Nanobody variants against a DUF559 domain-containing protein

The target was a DUF559 domain-containing protein from Alphaproteobacteria, possibly a single domain of a longer chain. The site of interest combined a stretch of beta sheet with neighbouring helices and a loop.

Target sequence: MVEKRLTGTARKLRGDPTEAEKMLWTRLRAGQIDGFKFVRQFPIGAHVADFACRGARLVIELDGGQHASSDSDAPRTALIEAHGYRVIRFWNHDVLANMDGVLESIRAELMLARNRGPLLP

The binder was a nanobody of 119 residues, with three variable loops (CDR1, CDR2 and CDR3) on a supporting framework.

Starting sequence: EVQLVESGGGLVQPGGSLTLSCAASGFTFSEEIMAWYRQAPGKKRELVAGINAGDSTEYMDSVKGRFTISRDNAKNSVYLQMNSLRAEDTAVYYCATVERSGGFVKLVWGQGTLVTVSS

A model of the two together, with the target as the first chain:
Amino acid sequence: MVEKRLTGTARKLRGDPTEAEKMLWTRLRAGQIDGFKFVRQFPIGAHVADFACRGARLVIELDGGQHASSDSDAPRTALIEAHGYRVIRFWNHDVLANMDGVLESIRAELMLARNRGPLLP
Amino acid sequence: EVQLVESGGGLVQPGGSLTLSCAASGFTFSEEIMAWYRQAPGKKRELVAGINAGDSTEYMDSVKGRFTISRDNAKNSVYLQMNSLRAEDTAVYYCATVERSGGFVKLVWGQGTLVTVSS
């Protein structure tokens, strides 16, 4: 049994970040959520975001860690926000096990992002 | 803890009107989007209307011109005025918002209030 043959199966069993990204992309692509267009691997400064919707100025980040580290997330969030984007995060295991909940949250955030602009001249 | 309590549902004839209310607590109400969702028997929950912190609104196509969402930041409440009701509007209606923790987000909603449109 070669290690390469088992790698893909082990990734699915452990909630592989690549698999979670692929699954979410199948639901974000081609304007499937109310016509909002997403791109993958979006550059923002020195960071590459997992997904972004430029029209709604929304960044989506997936996280596979079970260890909470708010200190490591805050500088990245500040960088992305300095470029005018909101950042929301989902756990990889939620994407894999509760896609419907993830999609509903994304839809709500898209509505929030779209509707805040009228108060700014 | 986010808490959302819907009220105002009931039985109404086609063409009638209802006002739904949602009392909110456990978060900074004035800074968050509030939304109404509905779920008819055997169907997925769907977004009906939303209102952001700046009072900009959005509606699903089938309710535009008939439903009006509004908010009252002094009362931490959101409302859905439903006019010209149709049988297809029959559903449990849920008030919803986004709960945030450490940058992670989760859509949350209350227990729901039943609206039945029937003659």

All structures were computed, and every outcome was judged from those predicted interfaces rather than measured. Residues were numbered sequentially along each chain, not by an antibody scheme. Each round made one or two replacements in the running best, which at first was the starting binder.

Round 1. Carrying F104Y in CDR3, the binder was predicted to attach to the target less firmly. The replacement added a hydroxyl group to an aromatic ring. Neither the variant nor the starting design could be placed reliably on the target, so no contacts explained the difference. The starting design remained the running best.

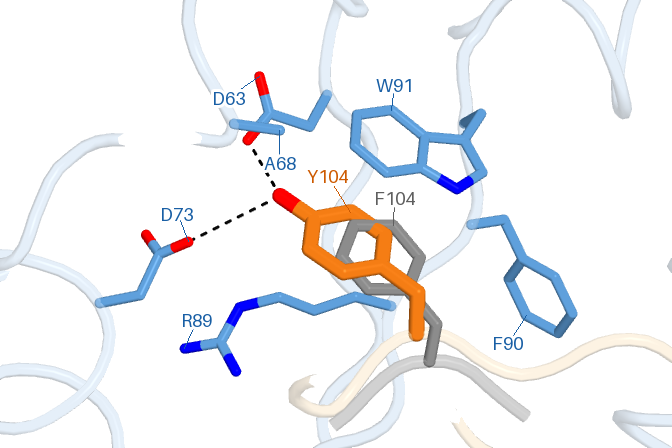
F104Y near target D63, R89, F90 and W91, with the old side chain in gray, the new one in orange and target residues in blue. Throughout, dashed lines are the polar contacts of just the one model drawn; the text counts only contacts that most of the models share.

Round 2. With E58K in CDR2 and G103H in CDR3, the predicted hold on the target tightened greatly. A well-defined complex now appeared. Binder K58 formed a salt bridge with target D34, which a glutamate would tend to repel, and lay against target M111, although the target's positive R107 was close. Binder H103 rested on target T77 and R89 and made a backbone-to-backbone hydrogen bond with the latter. The two contributions could not be separated, and both replacements were carried forward.

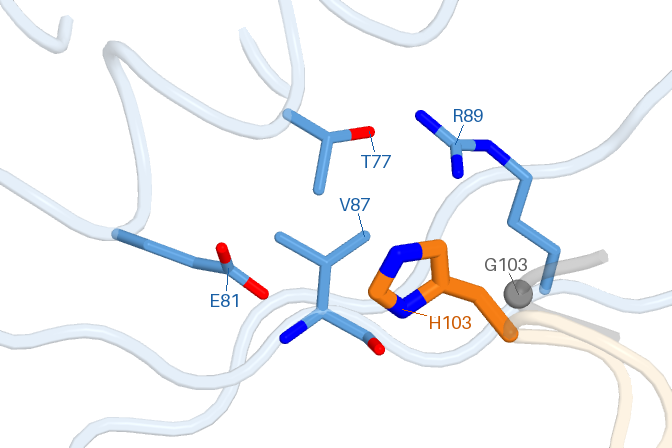
G103H beside target T77, E81, V87 and R89.

Round 3. The R100L variant, altered in CDR3, was predicted to associate far less readily than the running best. Binder R100 had formed a salt bridge with target E109. Leucine could offer no such charge pairing, which probably explained why the binder lost its defined placement. Arginine was retained.

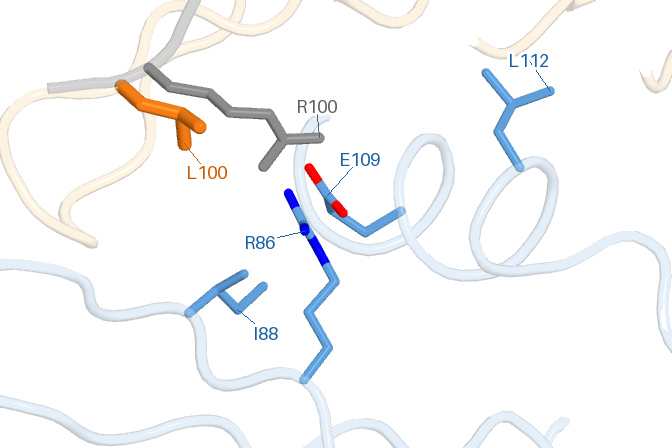
R100L near target R86, I88, E109 and L112.

Round 4. Carrying K58V in CDR2 and R100N in CDR3, the binder was expected to attach less firmly. It shifted on the target and lost the salt bridges to target D34 and E109. Binder V58 only grazed target M111 and N115, and binder N100 scarcely reached target R86. The missing charge pairs were a plausible cause, and neither replacement was kept.

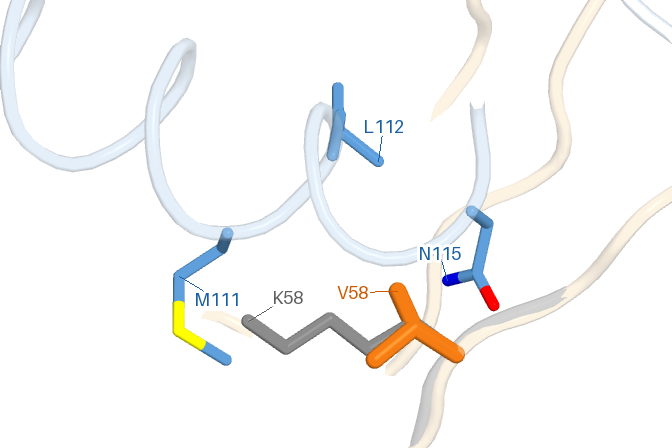
K58V near target M111, L112 and N115, with the old binder laid onto the new pose.

Round 5. With F104S in CDR3, the modelled hold loosened sharply. The phenylalanine ring had nestled against target D63, R89, F90 and W91, a patch offering two aromatic side chains. Small, polar serine presumably could not cover that surface, and the variant had no reliable position. The running best was unchanged.

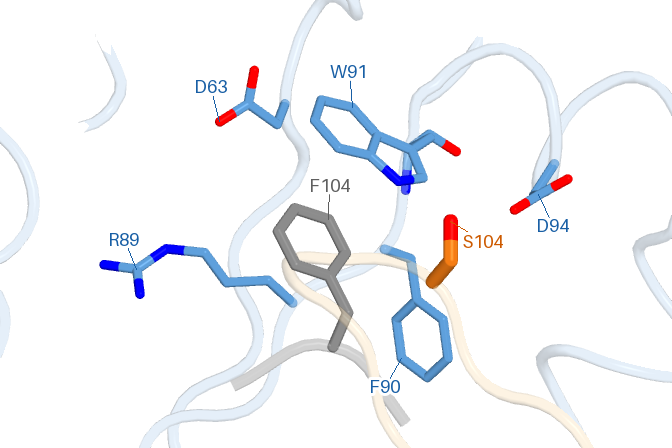
F104S laid onto the earlier design's pose, near target D63, R89, F90 and W91.

Round 6. The G50R variant, altered in CDR2, was predicted to associate much less readily. Glycine had only brushed target M111, yet with arginine no dependable complex emerged. A long, positive side chain may have been hard to accommodate beside a target helix already bearing R107 and R114. Glycine stayed.

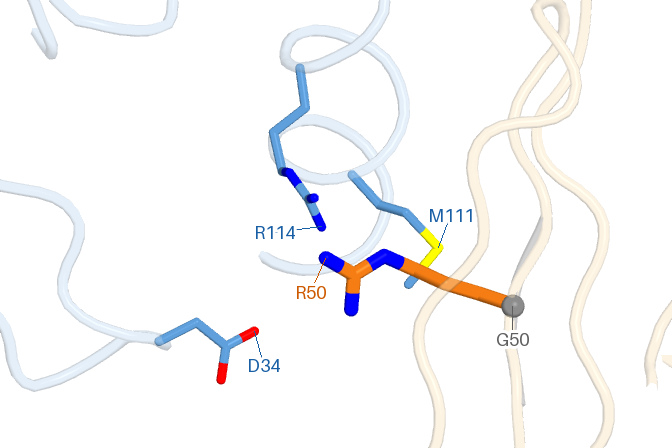
G50R laid onto the earlier design's pose, near target D34, M111 and R114.

Round 7. Carrying I33V in CDR1 and N52Q in CDR2, the binder was computed to attach far less firmly. Isoleucine had lain against target A108 and L112, whereas valine met M111 and L112. Asparagine had rested on target L112, whereas the longer glutamine hydrogen-bonded to the target backbone at M111 and leaned on N115. These rearranged contacts did not explain so large a loss or assign it to either replacement. The pair was set aside.

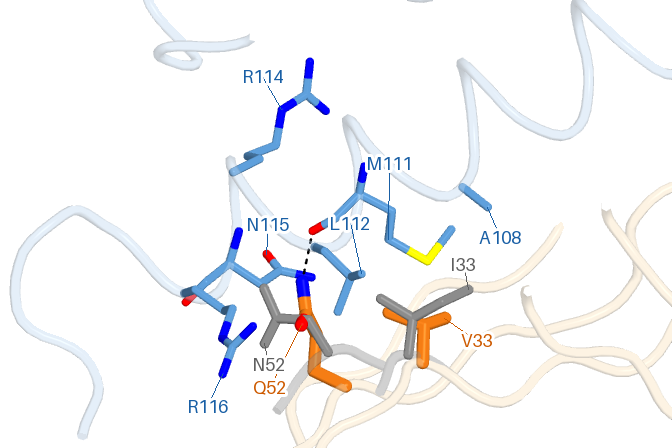
N52Q and I33V beside target A108, M111, L112 and N115.

Round 8. With L107M in CDR3, the predicted hold tightened. Leucine had contributed a backbone hydrogen bond to target S105. Methionine preserved that bond and added packing against target E104 and S105, perhaps because its flexible, unbranched side chain could settle along the helix. This variant became the running best.

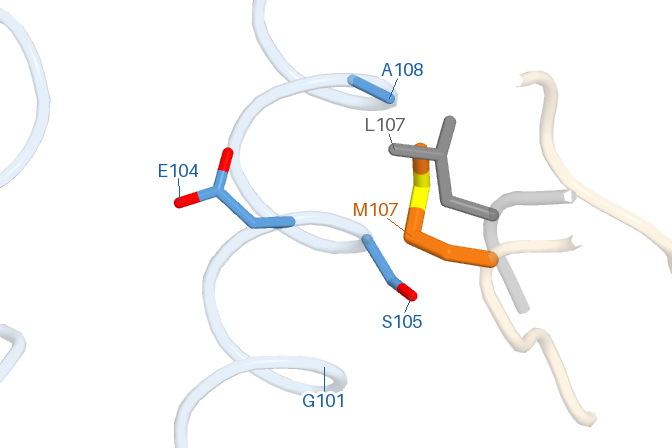
L107M beside target G101, E104, S105 and A108.

Round 9. The G50M variant, altered in CDR2, was predicted to associate about as readily as the running best. Methionine lay against target A108 and M111, where glycine had hardly reached the latter, but the added contact brought no clear benefit and was not kept. Its tolerance suggested that arginine had suffered from its charge or greater reach, since a sizeable neutral side chain fitted.

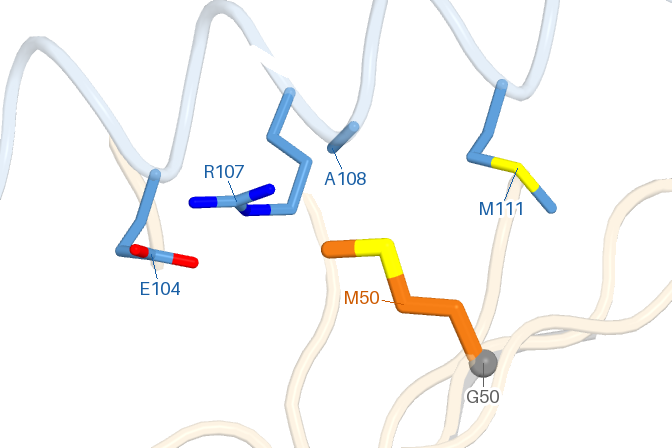
G50M near target E104, R107, A108 and M111.

Round 10. Carrying I33V in CDR1 and S56T in CDR2, the binder was expected to attach more firmly. Valine covered the same hydrophobic target patch as isoleucine, namely A108, M111 and L112. Threonine lightly touched target M111, R114 and N115, where serine had grazed only N115. These small differences did not identify the source of the gain, and both replacements were carried forward. The result cast suspicion on N52Q in round 7, although the rest of the binder had also differed.

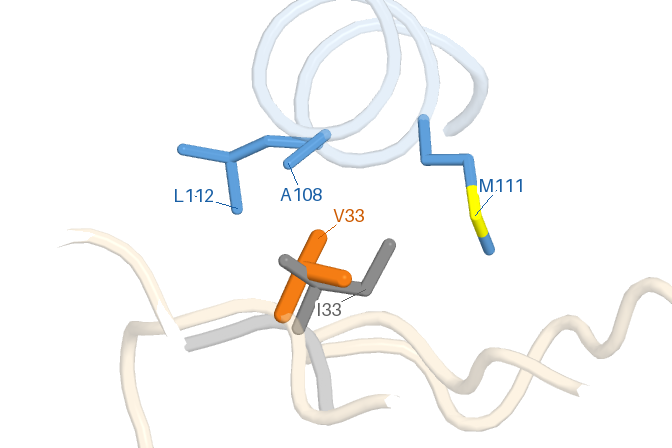
I33V beside target A108, M111 and L112.

Round 11. With A53L in CDR2 and V105D in CDR3, the computed hold loosened greatly, and the binder's placement became uncertain. Binder A53 had only skimmed target L112, but binder V105 had sat against target I88 and F90 while pairing its backbone with that of target R89. A charge on this hydrophobic surface seemed the likelier problem, although the bulkier leucine could have contributed. Both were discarded.

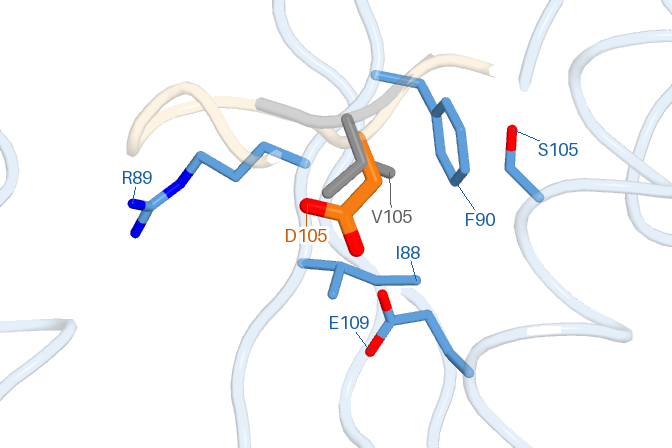
V105D laid onto the earlier design's pose, near target I88, R89 and F90.

Round 12. The variant with T56S in CDR2 and H103N in CDR3 was predicted to associate about as readily as the running best. Serine gave up threonine's light contacts. Histidine had rested on target T77, V87 and R89 and hydrogen-bonded to target E81. Asparagine kept the packing and backbone pairing with target R89, and added hydrogen bonds to that residue and to the backbone of target V87. One set of polar contacts apparently stood in for another, and the running best was unchanged.

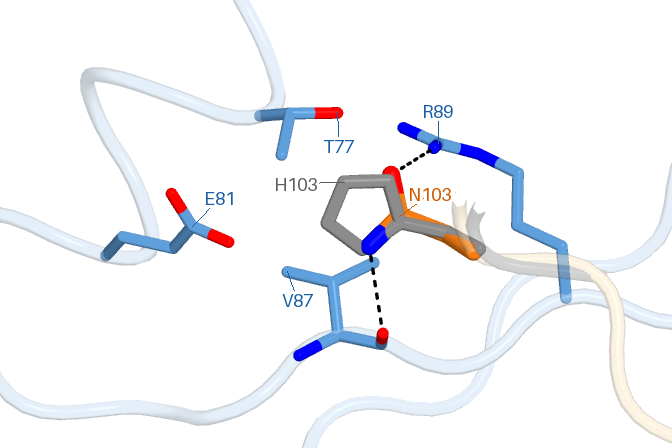
H103N beside target T77, E81, V87 and R89.

Round 13. Carrying A53S in CDR2 and F104T in CDR3, the binder was predicted to attach far less firmly. No trustworthy arrangement was found. Alanine had made only marginal contact with target L112, so removal of the ring from target D63, R89, F90 and W91 was the more probable cause, in keeping with round 5. Neither replacement was retained.

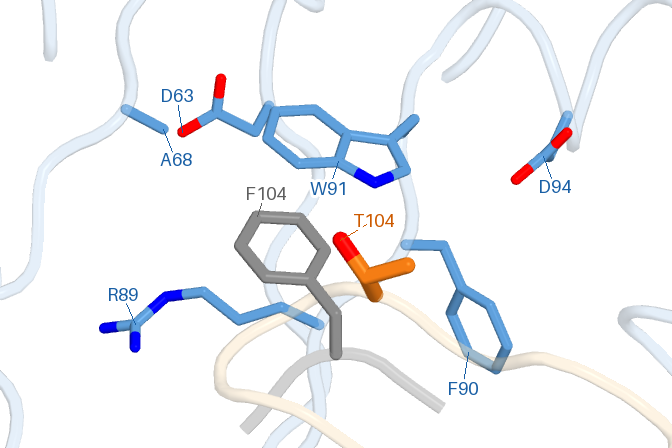
F104T laid onto the earlier design's pose, near target D63, R89, F90 and W91.

Round 14. With N52D in CDR2 and F104L in CDR3, the modelled hold loosened sharply. In the running best, binder N52 hydrogen-bonded to target N115 and the backbone of target M111; aspartate, lacking the amide donor, merely brushed target L112 and N115. Leucine still met target R89, F90 and W91 but lost D63, and binder M107 no longer packed against target S105. Any of these losses might have mattered, and the pair was dropped.

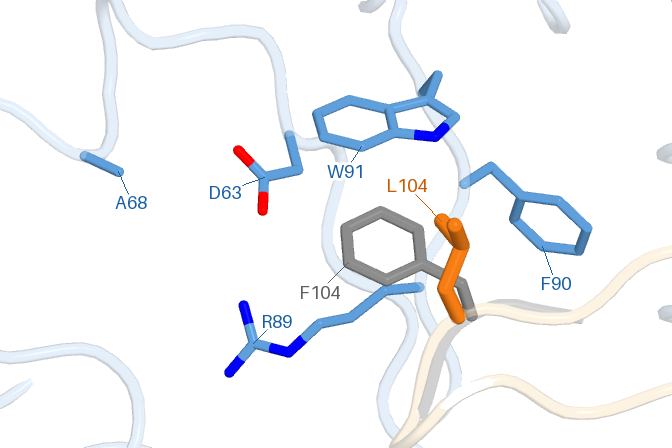
F104L near target D63, R89, F90 and W91.

Round 15. The variant with V33Q in CDR1 and F104L in CDR3 was expected to associate far less readily. It could not be positioned with confidence. Polar glutamine replaced the valine that had covered target A108, M111 and L112, while leucine replaced the ring beside target F90 and W91. Two packing sites may thus have been weakened together, and neither change was kept.

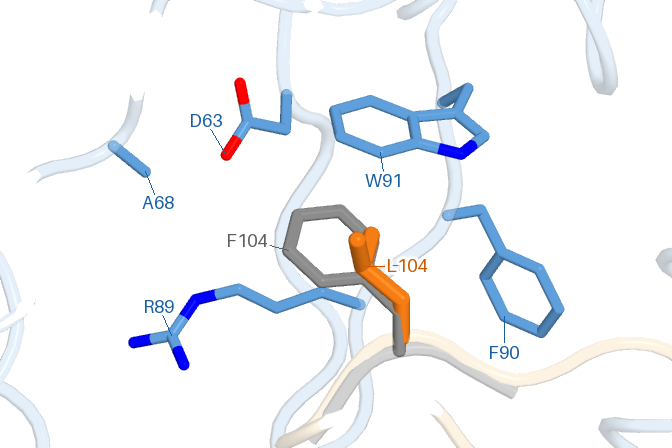
F104L with target D63, A68, R89, F90 and W91.

Round 16. Carrying E31A in CDR1, the binder was predicted to attach with about equal firmness. Glutamate had only grazed target L112 and R116, and alanine still grazed L112, suggesting a peripheral position. Elsewhere, a salt bridge between binder framework K44 and target D100 disappeared without evident cost. The running best kept its glutamate.

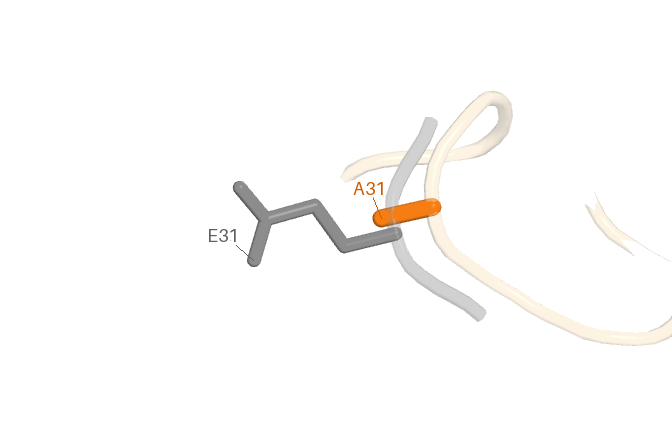
E31A, with no target residue close enough to be drawn.

Round 17. With T57S in CDR2 and F104T in CDR3, the computed hold loosened greatly, and no reliable complex remained. Binder T57 had made no consistent target contact, whereas binder F104 had lain against target D63, R89, F90 and W91. Loss of the ring was again the likelier explanation, and both replacements were rejected.

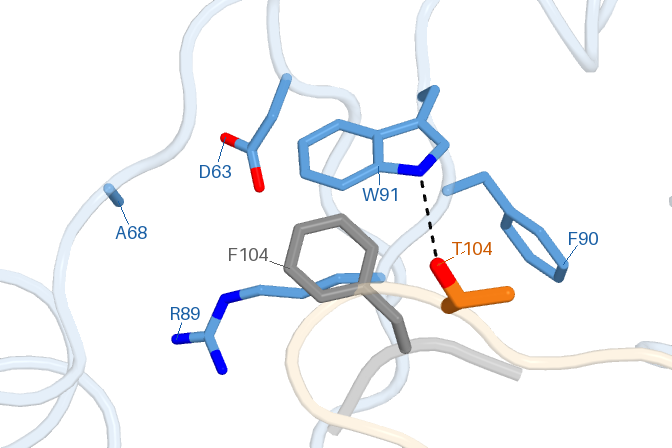
F104T near target D63, R89, F90 and W91.

Round 18. The A53P variant, altered in CDR2, was predicted to associate more readily than the running best. Proline packed against target L112, which alanine had scarcely reached. Its ring probably improved the hydrophobic fit and may also have stiffened the loop. The replacement was carried forward.

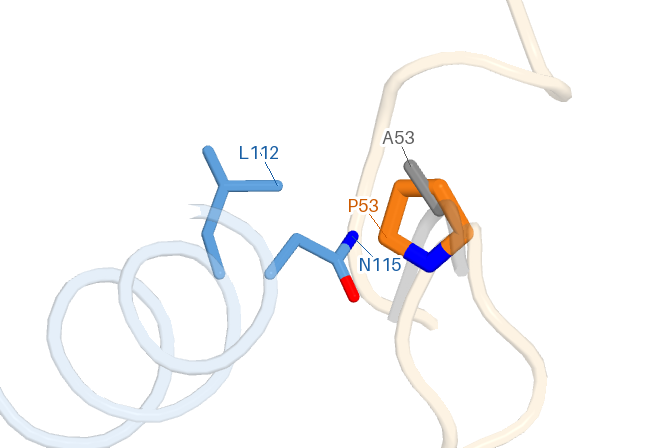
A53P beside target L112 and N115.

Round 19. Carrying R100W in CDR3, the binder was expected to attach far less firmly. Arginine had formed a salt bridge with target E109 despite the nearby positive charge of target R86. Tryptophan lay against target I88 and E109 but could not pair charges. Together with round 3, this suggested that hydrophobic bulk was no substitute for the salt bridge. Arginine was retained.

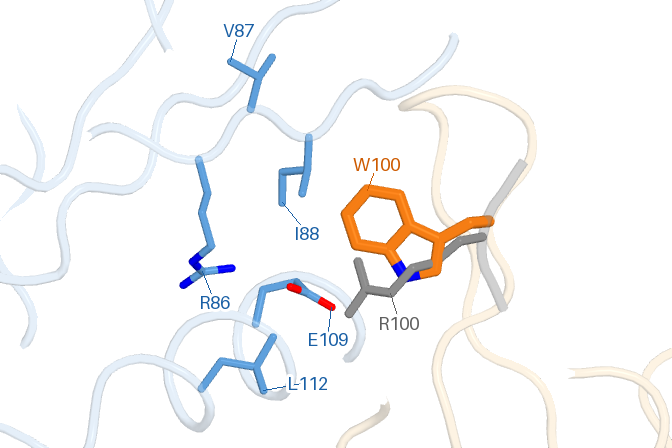
R100W near target R86, I88, E109 and L112.

The best design overall came from round 18 and carried I33V, A53P, S56T, E58K, G103H and L107M. Its interface was modelled with confidence, and it was predicted to bind far more firmly than the starting design.

Final sequence: EVQLVESGGGLVQPGGSLTLSCAASGFTFSEEVMAWYRQAPGKKRELVAGINPGDTTKYMDSVKGRFTISRDNAKNSVYLQMNSLRAEDTAVYYCATVERSGHFVKMVWGQGTLVTVSS

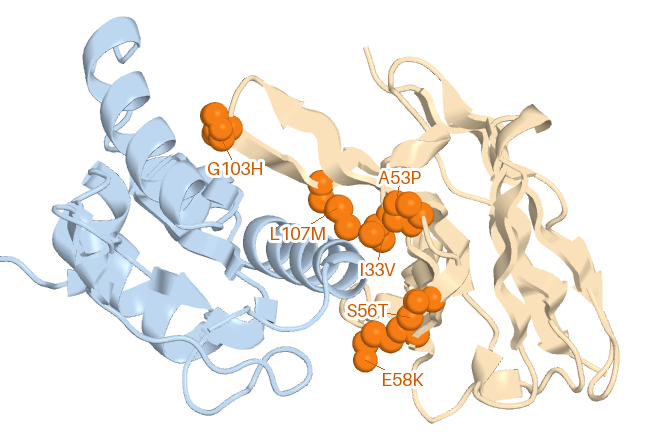
The whole final complex, with the target in pale blue, the binder in pale orange and side chains that differ from the start as orange spheres.

Along the target's strand, the predictions favored a CDR3 that paired its backbone with target R89 through binder positions 103 and 105. They favored phenylalanine at binder 104 against target F90 and W91, and hydrophobic valine at binder 105 against target I88 and F90. Binder 103 appeared to accept either histidine or asparagine as a hydrogen-bonding side chain.

Along the target's helix, the favored binder residues were valine or isoleucine at 33 and proline at 53 on the hydrophobic patch around target L112, asparagine at 52 for hydrogen bonds to target M111 and N115, and methionine at 107 beside target E104, which binder framework Y37 also engaged. Positive side chains completed the preferred interface, with binder R100 paired to target E109 and binder K58 to target D34. The evidence for binder positions 33, 52, 58, 103 and 105 came only from paired replacements and was correspondingly less certain.

In the binder, the predictions disfavored replacing R100 or F104 and placing arginine at 50. More tentatively, they disfavored aspartate at 52 or 105 and glutamine at 33 or 52. Added contact alone was not enough: the preferred designs improved their packing while preserving the aromatic ring, the backbone pairing and the salt bridges to target D34 and E109.